Q: The target is YjhB, a NUDIX-family ADP-ribose pyrophosphatase from Actinomycetospora. Its sequence, possibly a single domain, is: MFSTHAAGGVVVDPRGHVVVVSQRSRTWSLPKGHVEDGESVLGAARREIHEECGLADLDLVQELGSFSRMAVRRGLPEYKTITLFLFRSPTAPLAPLDPANPEARWVPAAEVPDLLSHPADGRFFREQALPLIGGAAR

The starting 65-residue minibinder is: PEELFKKNPGKKLSKELLIAVLIPLMKATIEDVEYVEKHGGNIEGVIKQAKEQVKAFKNLVKLNQ

In silico complex, binder last:
């Protein structure tokens, strides 16, 4: 049984596309991962985005907030708290470095809520991220 | 519920604590169903998550027997 804190981001390019990543089971999520000991939440977000997407040129727009959901880790229940930041990025080729998340894609922001495998993630994106992207990224 | 997960990683849990884990699990599943009902979305994802959560809870119970 685990209680964990993950950090990551909604990364938007000038086209209004957002990066999503695929796990080994062909499920889609936003780039994120565990906040390590001694690491700031924003630092973890930048590191995880780089590891999962290959992106480093990220302009922080704002913190979007946090939400919690149940997940599974090592076959046991995990209570996961997720903090996400909104970043702007140039459109760039994606280069996932982490074998656990071997695929990354730019997708139109409007498609993201229904693509994400965890409904809580889609809900958060639709309510907290999409309004900011729709107004800004057109 | 968050405090229980933070303070007891990997340790055996009492029966009361096992039930305390089940309640948040059920609540999260209900919230996901209600969201998909209202907005549409990934119903397969909801079903998959519910199945995985039940399996994870069963594993937790086995570890505390």
């Amino acid at each position: 049984m685990f209680s964990t804190h993950a950090a990551g981001g909604v990364v938007v390019d000038p086209r209004g596309h957002v990066v999503v990543v695929s796990q080994r089971s062909r499920t889609w999520s936003l780039p994120k991962g565990h906040v390590e000991d001694g690491e700031s939440v924003l630092g973890a977000a930048r590191r995880e985005i780089h590891e999962e997407c290959g992106l480093a040129d990220l302009d922080l727009v704002q913190e979007l907030g946090s939400f919690s959901r149940m997940a599974v880790r090592r076959g046991l229940p995990e209570y996961k708290t997720i903090t996400l930041f909104l970043f702007r990025s140039p459109t760039a080729p994606l280069a996932p470095l982490d074998p656990a998340n071997p695929e990354a894609r730019w997708v139109p922001a409007a498609e993201v809520p229904d693509l994400l495998s965890h409904p809580a993630d889609g809900r958060f994106f639709r309510e907290q991220a999409l309004p900011l992207i729709g107004g800004a990224a057109r | 519920p968050e405090e229980l997960f933070k303070k007891n990683p990997g340790k055996k849990l009492s029966k009361e604590l096992l039930i305390a884990v089940l309640i948040p699990l059920m609540k999260a599943t209900i919230e996901d169903v209600e969201y998909v009902e209202k907005h549409g979305g990934n119903i397969e994802g909801v079903i998959k998550q519910a199945k995985e959560q039940v399996k994870a809870f069963k594993n937790l119970v086995k570890l505390n027997q």

Where does it sit?

A: Its three helices cover the target's N-terminus, a largely nonpolar strand region from Met70 to Tyr79, and a helical patch from Pro119 to Arg126. All structures and outcomes here are computed from modeled complexes, not measured.

Q: Binder Ala56, in helix 3, rests against target Val72, Leu76 and Pro77. What does Ala56Met do?

A: It ranks worse, and no reliable complex emerges. Methionine suits nonpolar neighbors, but is probably too long for this space.

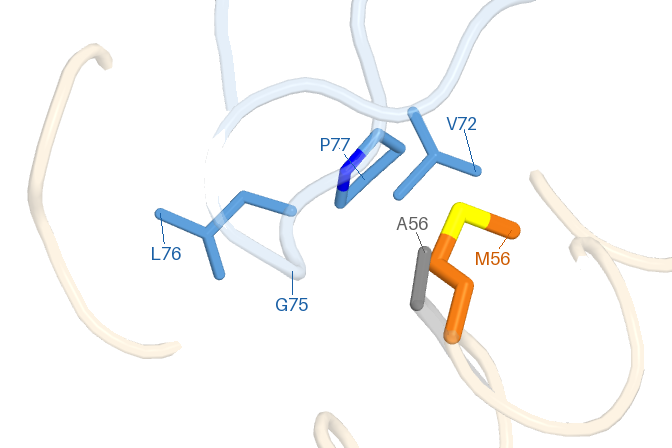
Ala56Met beside target Val72, Leu76 and Pro77, with the old side chain gray, the new one orange and target residues blue. Only one of the repeated predictions is pictured each time, with dashes for its possible hydrogen bonds; the description keeps to bonds found in a majority of the models.

Q: What about Ala56Leu with Tyr35Gln and Asn42Arg? Binder Tyr35 touches target Arg123 and hydrogen-bonds to Arg126, while Asn42 bonds to the target's Leu116 backbone.

A: Predicted binding is far weaker, with no dependable placement. Leucine may crowd the strands while the other mutations disturb hydrogen bonds.

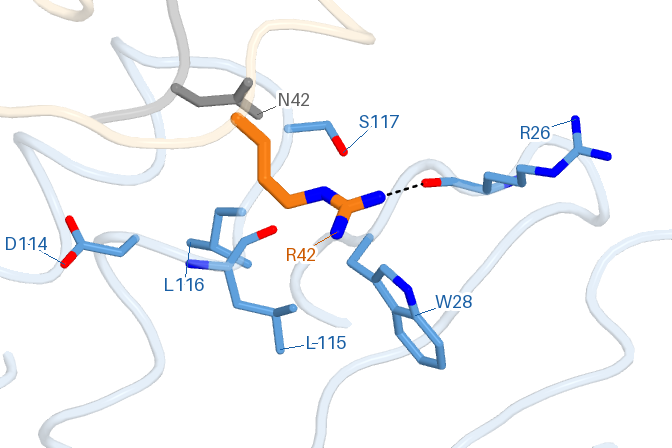
Asn42Arg near target Arg26, Trp28 and Asp114 through Ser117.

Q: And Ala56Tyr with Gly10Tyr and Gly41His? In the binder's loops, Gly10 shares a backbone hydrogen bond with target Met1, and Gly41 grazes target Asp114.

A: This variant ranks far worse, and its position is uncertain. Tyrosine may not fit at 56, and the loops may need glycine's flexibility.

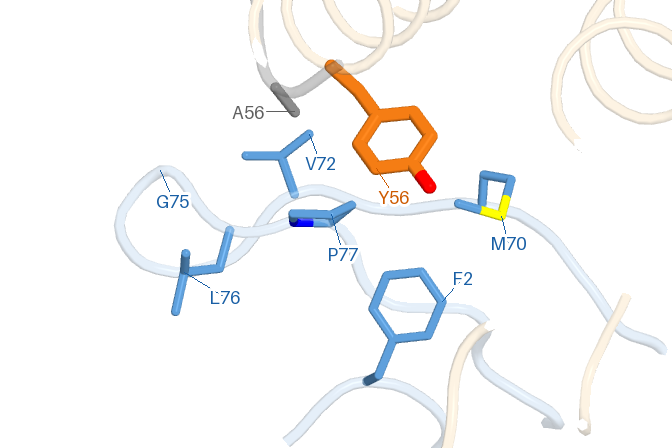
Ala56Tyr among target Met70, Val72, Leu76 and Pro77.

Q: Binder Phe5 lies against target Met1, Ser3, Met70 and Tyr79, and Lys48 skims target Ser25 and Thr27. How do Phe5Tyr, Gly41Tyr and Lys48Ala fare?

A: They are predicted to weaken binding and give no trustworthy contacts. Burying a new hydroxyl at position 5 is one possible cost.

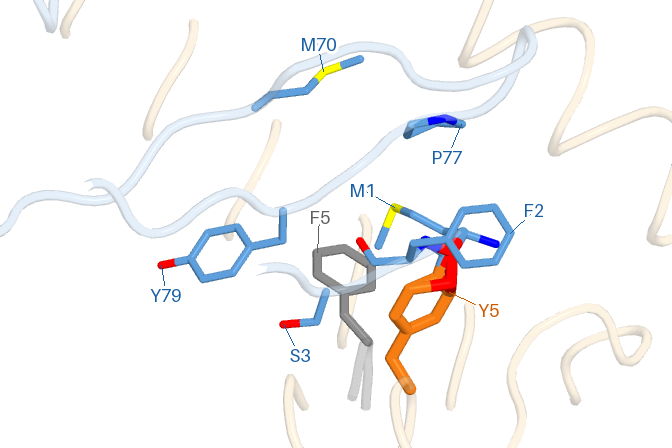
Phe5Tyr beside target Met1, Ser3, Met70 and Tyr79.

Q: What of Asp32Gly, Tyr35Leu and Leu60Met? Binder Asp32 and Leu60 touch target Pro119 and Pro77, respectively.

A: The predicted loss is large, and the binding geometry is unresolved. Glycine may loosen helix 2, and leucine cannot keep tyrosine's hydrogen bond to target Arg126.

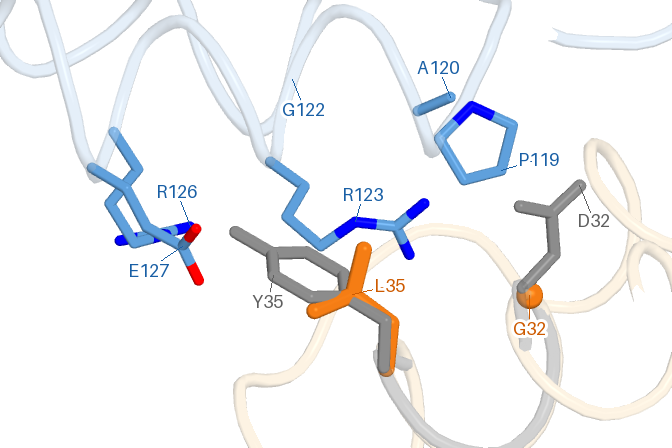
Tyr35Leu and Asp32Gly, overlaid on the earlier pose, near target Pro119, Arg123 and Arg126.

Q: Binder Gln53 touches target Met70 and hydrogen-bonds to its backbone, while Pro9 brushes target Met1. What happens with Phe5Ser, Pro9Phe and Gln53Trp?

A: The variant ranks worse and lacks a convincing pose. Serine probably forfeits Phe5's packing, so tryptophan cannot be judged separately.

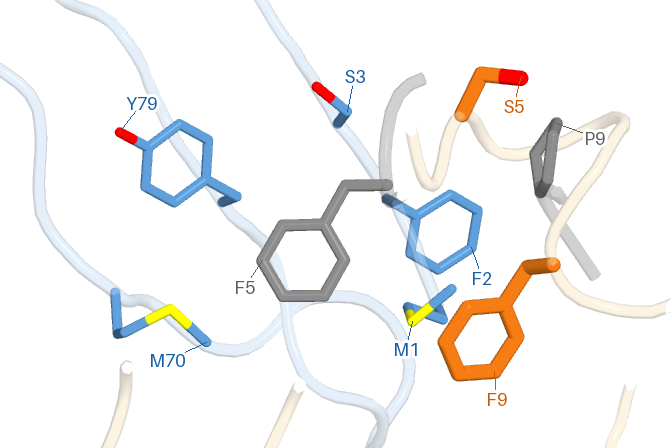
Phe5Ser and Pro9Phe, overlaid on the earlier pose, near target Met1, Ser3 and Tyr79.

Q: Binder Asn59 hydrogen-bonds to the backbone of target Gly75. What does Asn59Asp do?

A: Predicted binding is far weaker, leaving the starting sequence as the working design. No clear complex forms, but the amide probably donates a hydrogen bond to a backbone carbonyl, which charged aspartate cannot do.

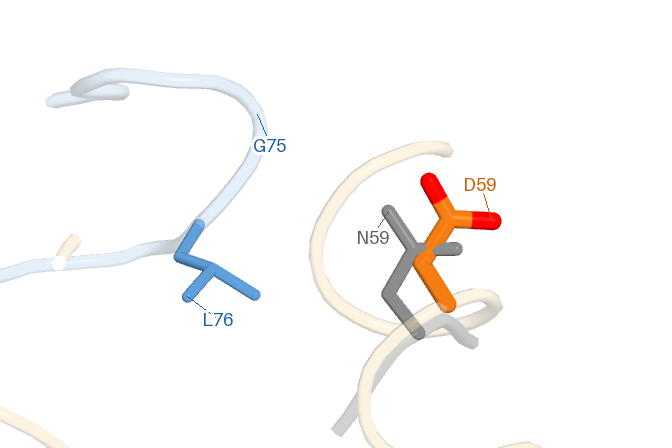
Asn59Asp beside target Gly75 and Leu76.

Q: And Gln53Phe alone, replacing the glutamine on target Met70?

A: It ranks far better and becomes the working design. Phe53 lies across target Met70, Ala71 and Val72, suggesting that covering this nonpolar patch with a suitably sized ring outweighs the lost hydrogen bond. Elsewhere, binder Pro1 reaches target Tyr79, and Phe5 adds target Pro77 and Glu78. Binder Gly10 loses its backbone bond, and Gln49 stops packing against target His118.

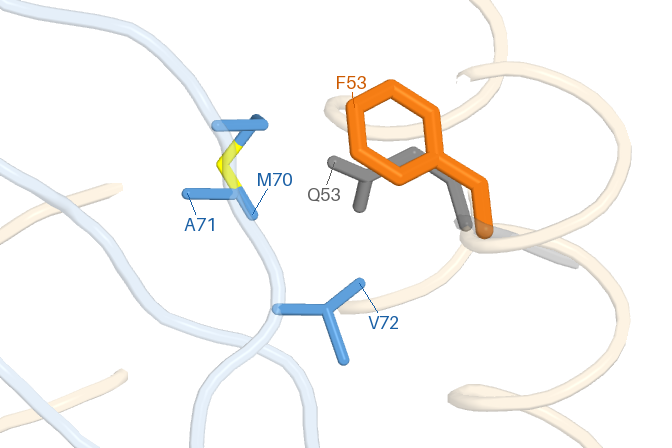
Gln53Phe beside target Met70, Ala71 and Val72.

Q: What about Leu4Tyr, Ala56Glu and Leu63Arg? Binder Leu4 just reaches target Met1, and Leu63 rests on target Leu76.

A: They are predicted to be very damaging, with no reliable placement. A likely contributor is glutamate bringing bulk and charge into alanine's nonpolar niche.

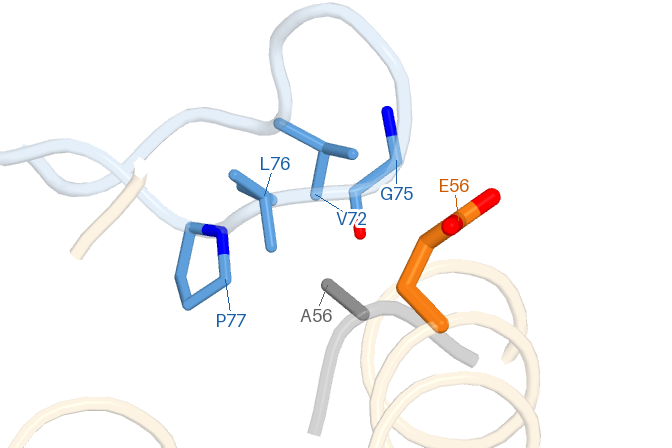
Ala56Glu among target Val72, Leu76 and Pro77.

Q: Binder Pro1 and Glu2 touch target Tyr79, and Leu13 touches target Met1. How do Pro1Arg, Glu2Lys and Leu13Ala compare?

A: Predicted binding is weaker. None of the new residues holds a steady contact, and binder Phe5 loses target Pro77 and Glu78, suggesting that helix 1 sits less snugly.

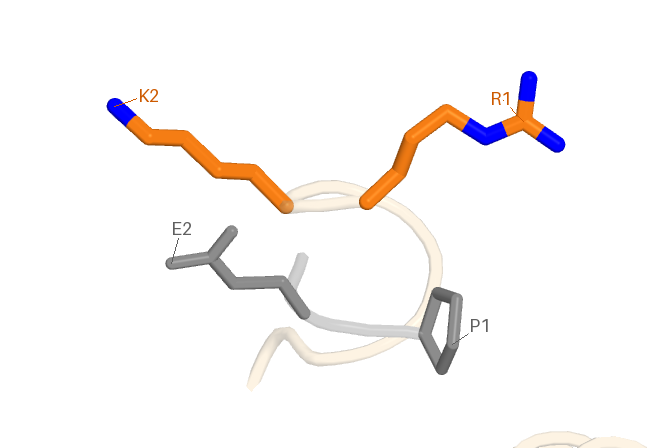
Glu2Lys and Pro1Arg, with the old binder overlaid on the new pose and no target residue close enough to draw.

Q: What does Asp32Asn do, at the contact with target Pro119?

A: It ranks worse. Asparagine keeps that contact, but binder Pro1 and Phe5 lose their recently added ones. The negative charge may suit the nearby target arginines, though the contacts do not establish this.

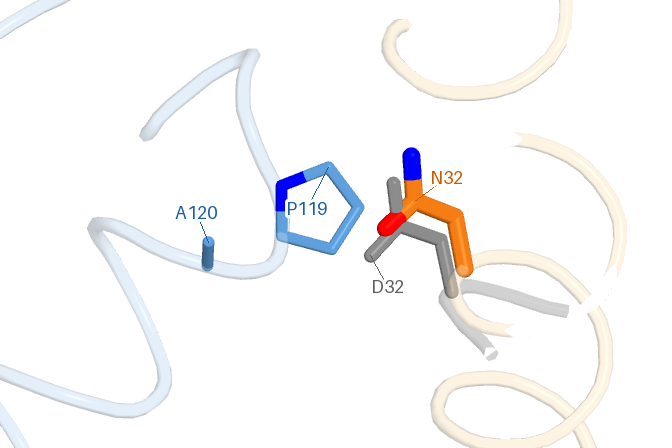
Asp32Asn beside target Pro119 and Ala120.

Q: And Pro9Glu, Tyr35Glu and Gly45Phe? Binder Pro9 now has no steady partner, Tyr35 meets target Arg123 and Arg126, and Gly45 grazes target Ser117.

A: This is a predicted gain, and all three enter the working design. Glu9 touches target Phe2. Glu35 rests against target Pro119 and Arg123 and forms a salt bridge with Arg126, while Phe45 covers target Ser117 and His118. Binder His39 also reaches Arg126, although Asn42 and Gln49 lose hydrogen bonds. Charge pairing and added packing plausibly help, but their shares are unknown.

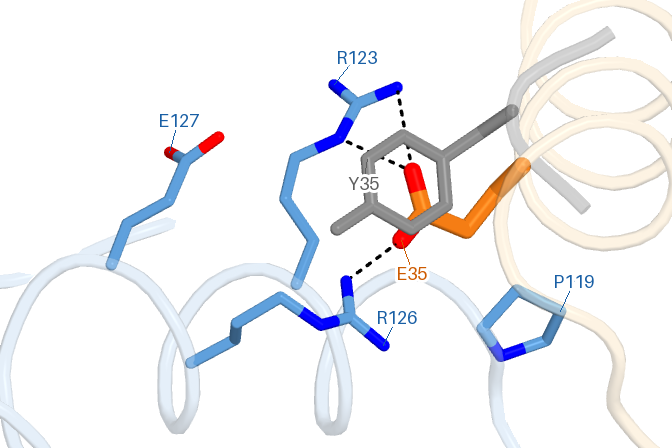
Tyr35Glu near target Pro119, Arg123 and Arg126.

Q: What follows from Glu2Pro, Glu9Gly and Ala56Gly, whose old side chains meet target Tyr79, Phe2 and the Val72 niche, respectively?

A: A large predicted loss. Pro2 still touches target Tyr79, but Gly9 loses its partner, Gly56 only skims the target, and binder Pro1 and Phe5 shed contacts. Alanine's methyl group may provide both packing and helix stability.

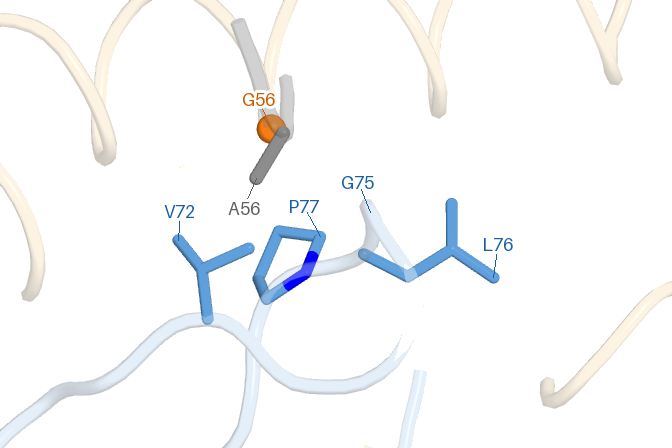
Ala56Gly beside target Val72, Gly75, Leu76 and Pro77.

Q: Binder Val21 touches target Met1 and Pro77, and Ala28 touches target Met70. What about Leu4Tyr, Val21Met and Ala28Lys?

A: The variant ranks far worse. Tyr4 has no stable partner, and Met21 keeps only Met1. Lys28 contacts target Met70 and Ser68, bonding to the latter's backbone. Binder Phe57 gains target Pro77, but Phe5 and Asn8 lose contacts, so the longer side chains may disturb neighboring packing.

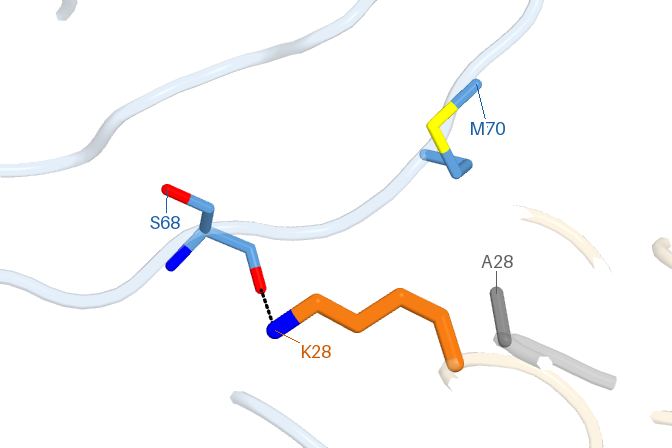
Ala28Lys beside target Ser68 and Met70.

Q: How do His39Lys, Phe45Gln and Asn59Tyr fare? The old residues engage target Arg126, the Ser117 and His118 pair, and Gly75, respectively.

A: They are predicted to weaken binding greatly, and the binder shifts. Lys39 brushes target Glu127, Gln45 bonds to the target's Leu116 backbone, and Tyr59 rests on target Leu76. Binder Asp32 gains a salt bridge to target Arg123 and Gln49 a hydrogen bond to His118, but the binder's N-terminal end loses contacts. The new polar links apparently cannot offset the lost packing and Gly75 bond.

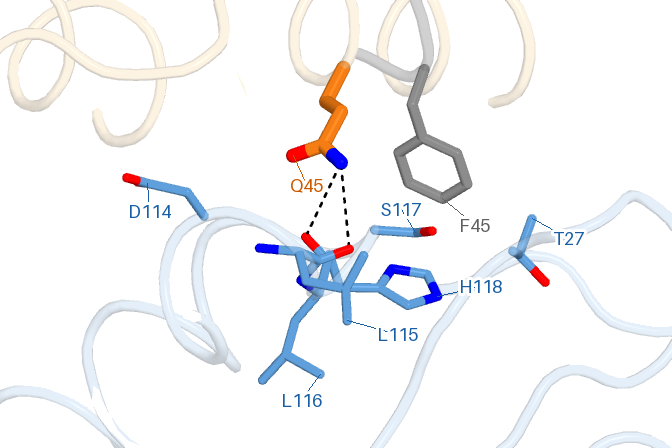
Phe45Gln near target Thr27, Leu116, Ser117 and His118.

Q: And Gln49Glu, Phe57Tyr and Leu63Glu? Binder Gln49 lightly touches target Met70, Ala71 and His118, Phe57 grazes target Pro77, and Leu63 lies on target Leu76.

A: Predicted binding is stronger, making this the working design. Glu49 skims His118, Tyr57 skims Pro77 and Glu63 keeps Leu76, while binder Glu9 adds a hydrogen bond to the target's Ser3 backbone. Contacts at the mutated positions do not explain the gain.

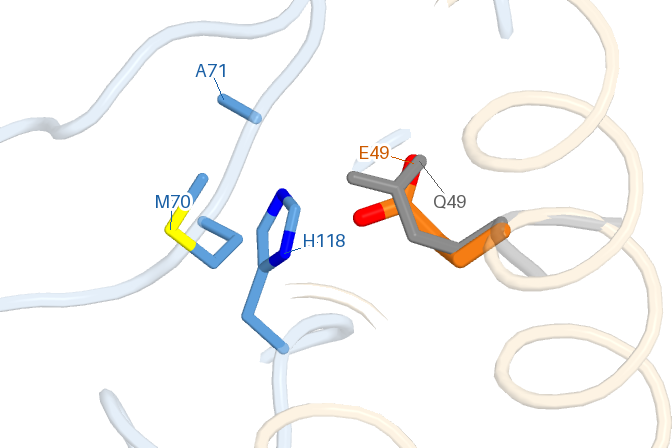
Gln49Glu near target Met70, Ala71 and His118.

Q: Which design ranks best overall?

A: That one, which ranks far better than the start. It carries Pro9Glu, Tyr35Glu, Gly45Phe, Gln49Glu, Gln53Phe, Phe57Tyr and Leu63Glu: PEELFKKNEGKKLSKELLIAVLIPLMKATIEDVEEVEKHGGNIEFVIKEAKEFVKAYKNLVKENQ

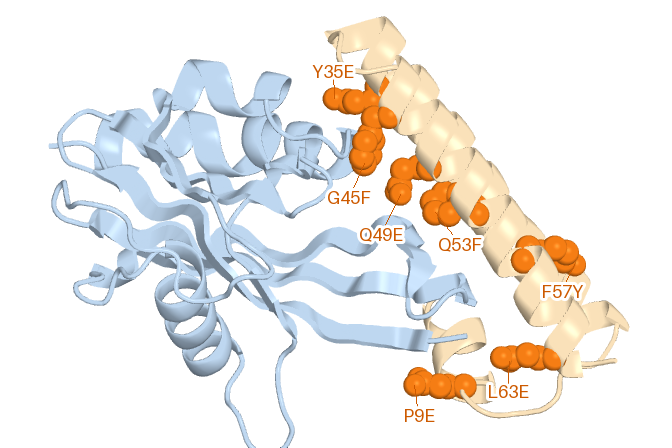
The final complex, with the target pale blue, the binder pale orange and side chains that differ from the start as orange spheres.

Q: What does this target want from a binder?

A: The predictions favor nonpolar packing over the target's strands: phenylalanine at binder position 53, a small alanine at 56, and Asn59 bonding to the adjacent backbone. Single mutations support these choices, as well as aspartate over asparagine at 32. Grouped mutations suggest, less certainly, keeping Phe5 and its neighbors, with Glu9 at the target's N-terminus, Glu35 opposite target Arg126 and Phe45 over target Ser117 and His118. The predictions disfavor a larger residue at 56 or aspartate at 59, and probably also glycine in the interface helices and trading packing for extra polar contacts.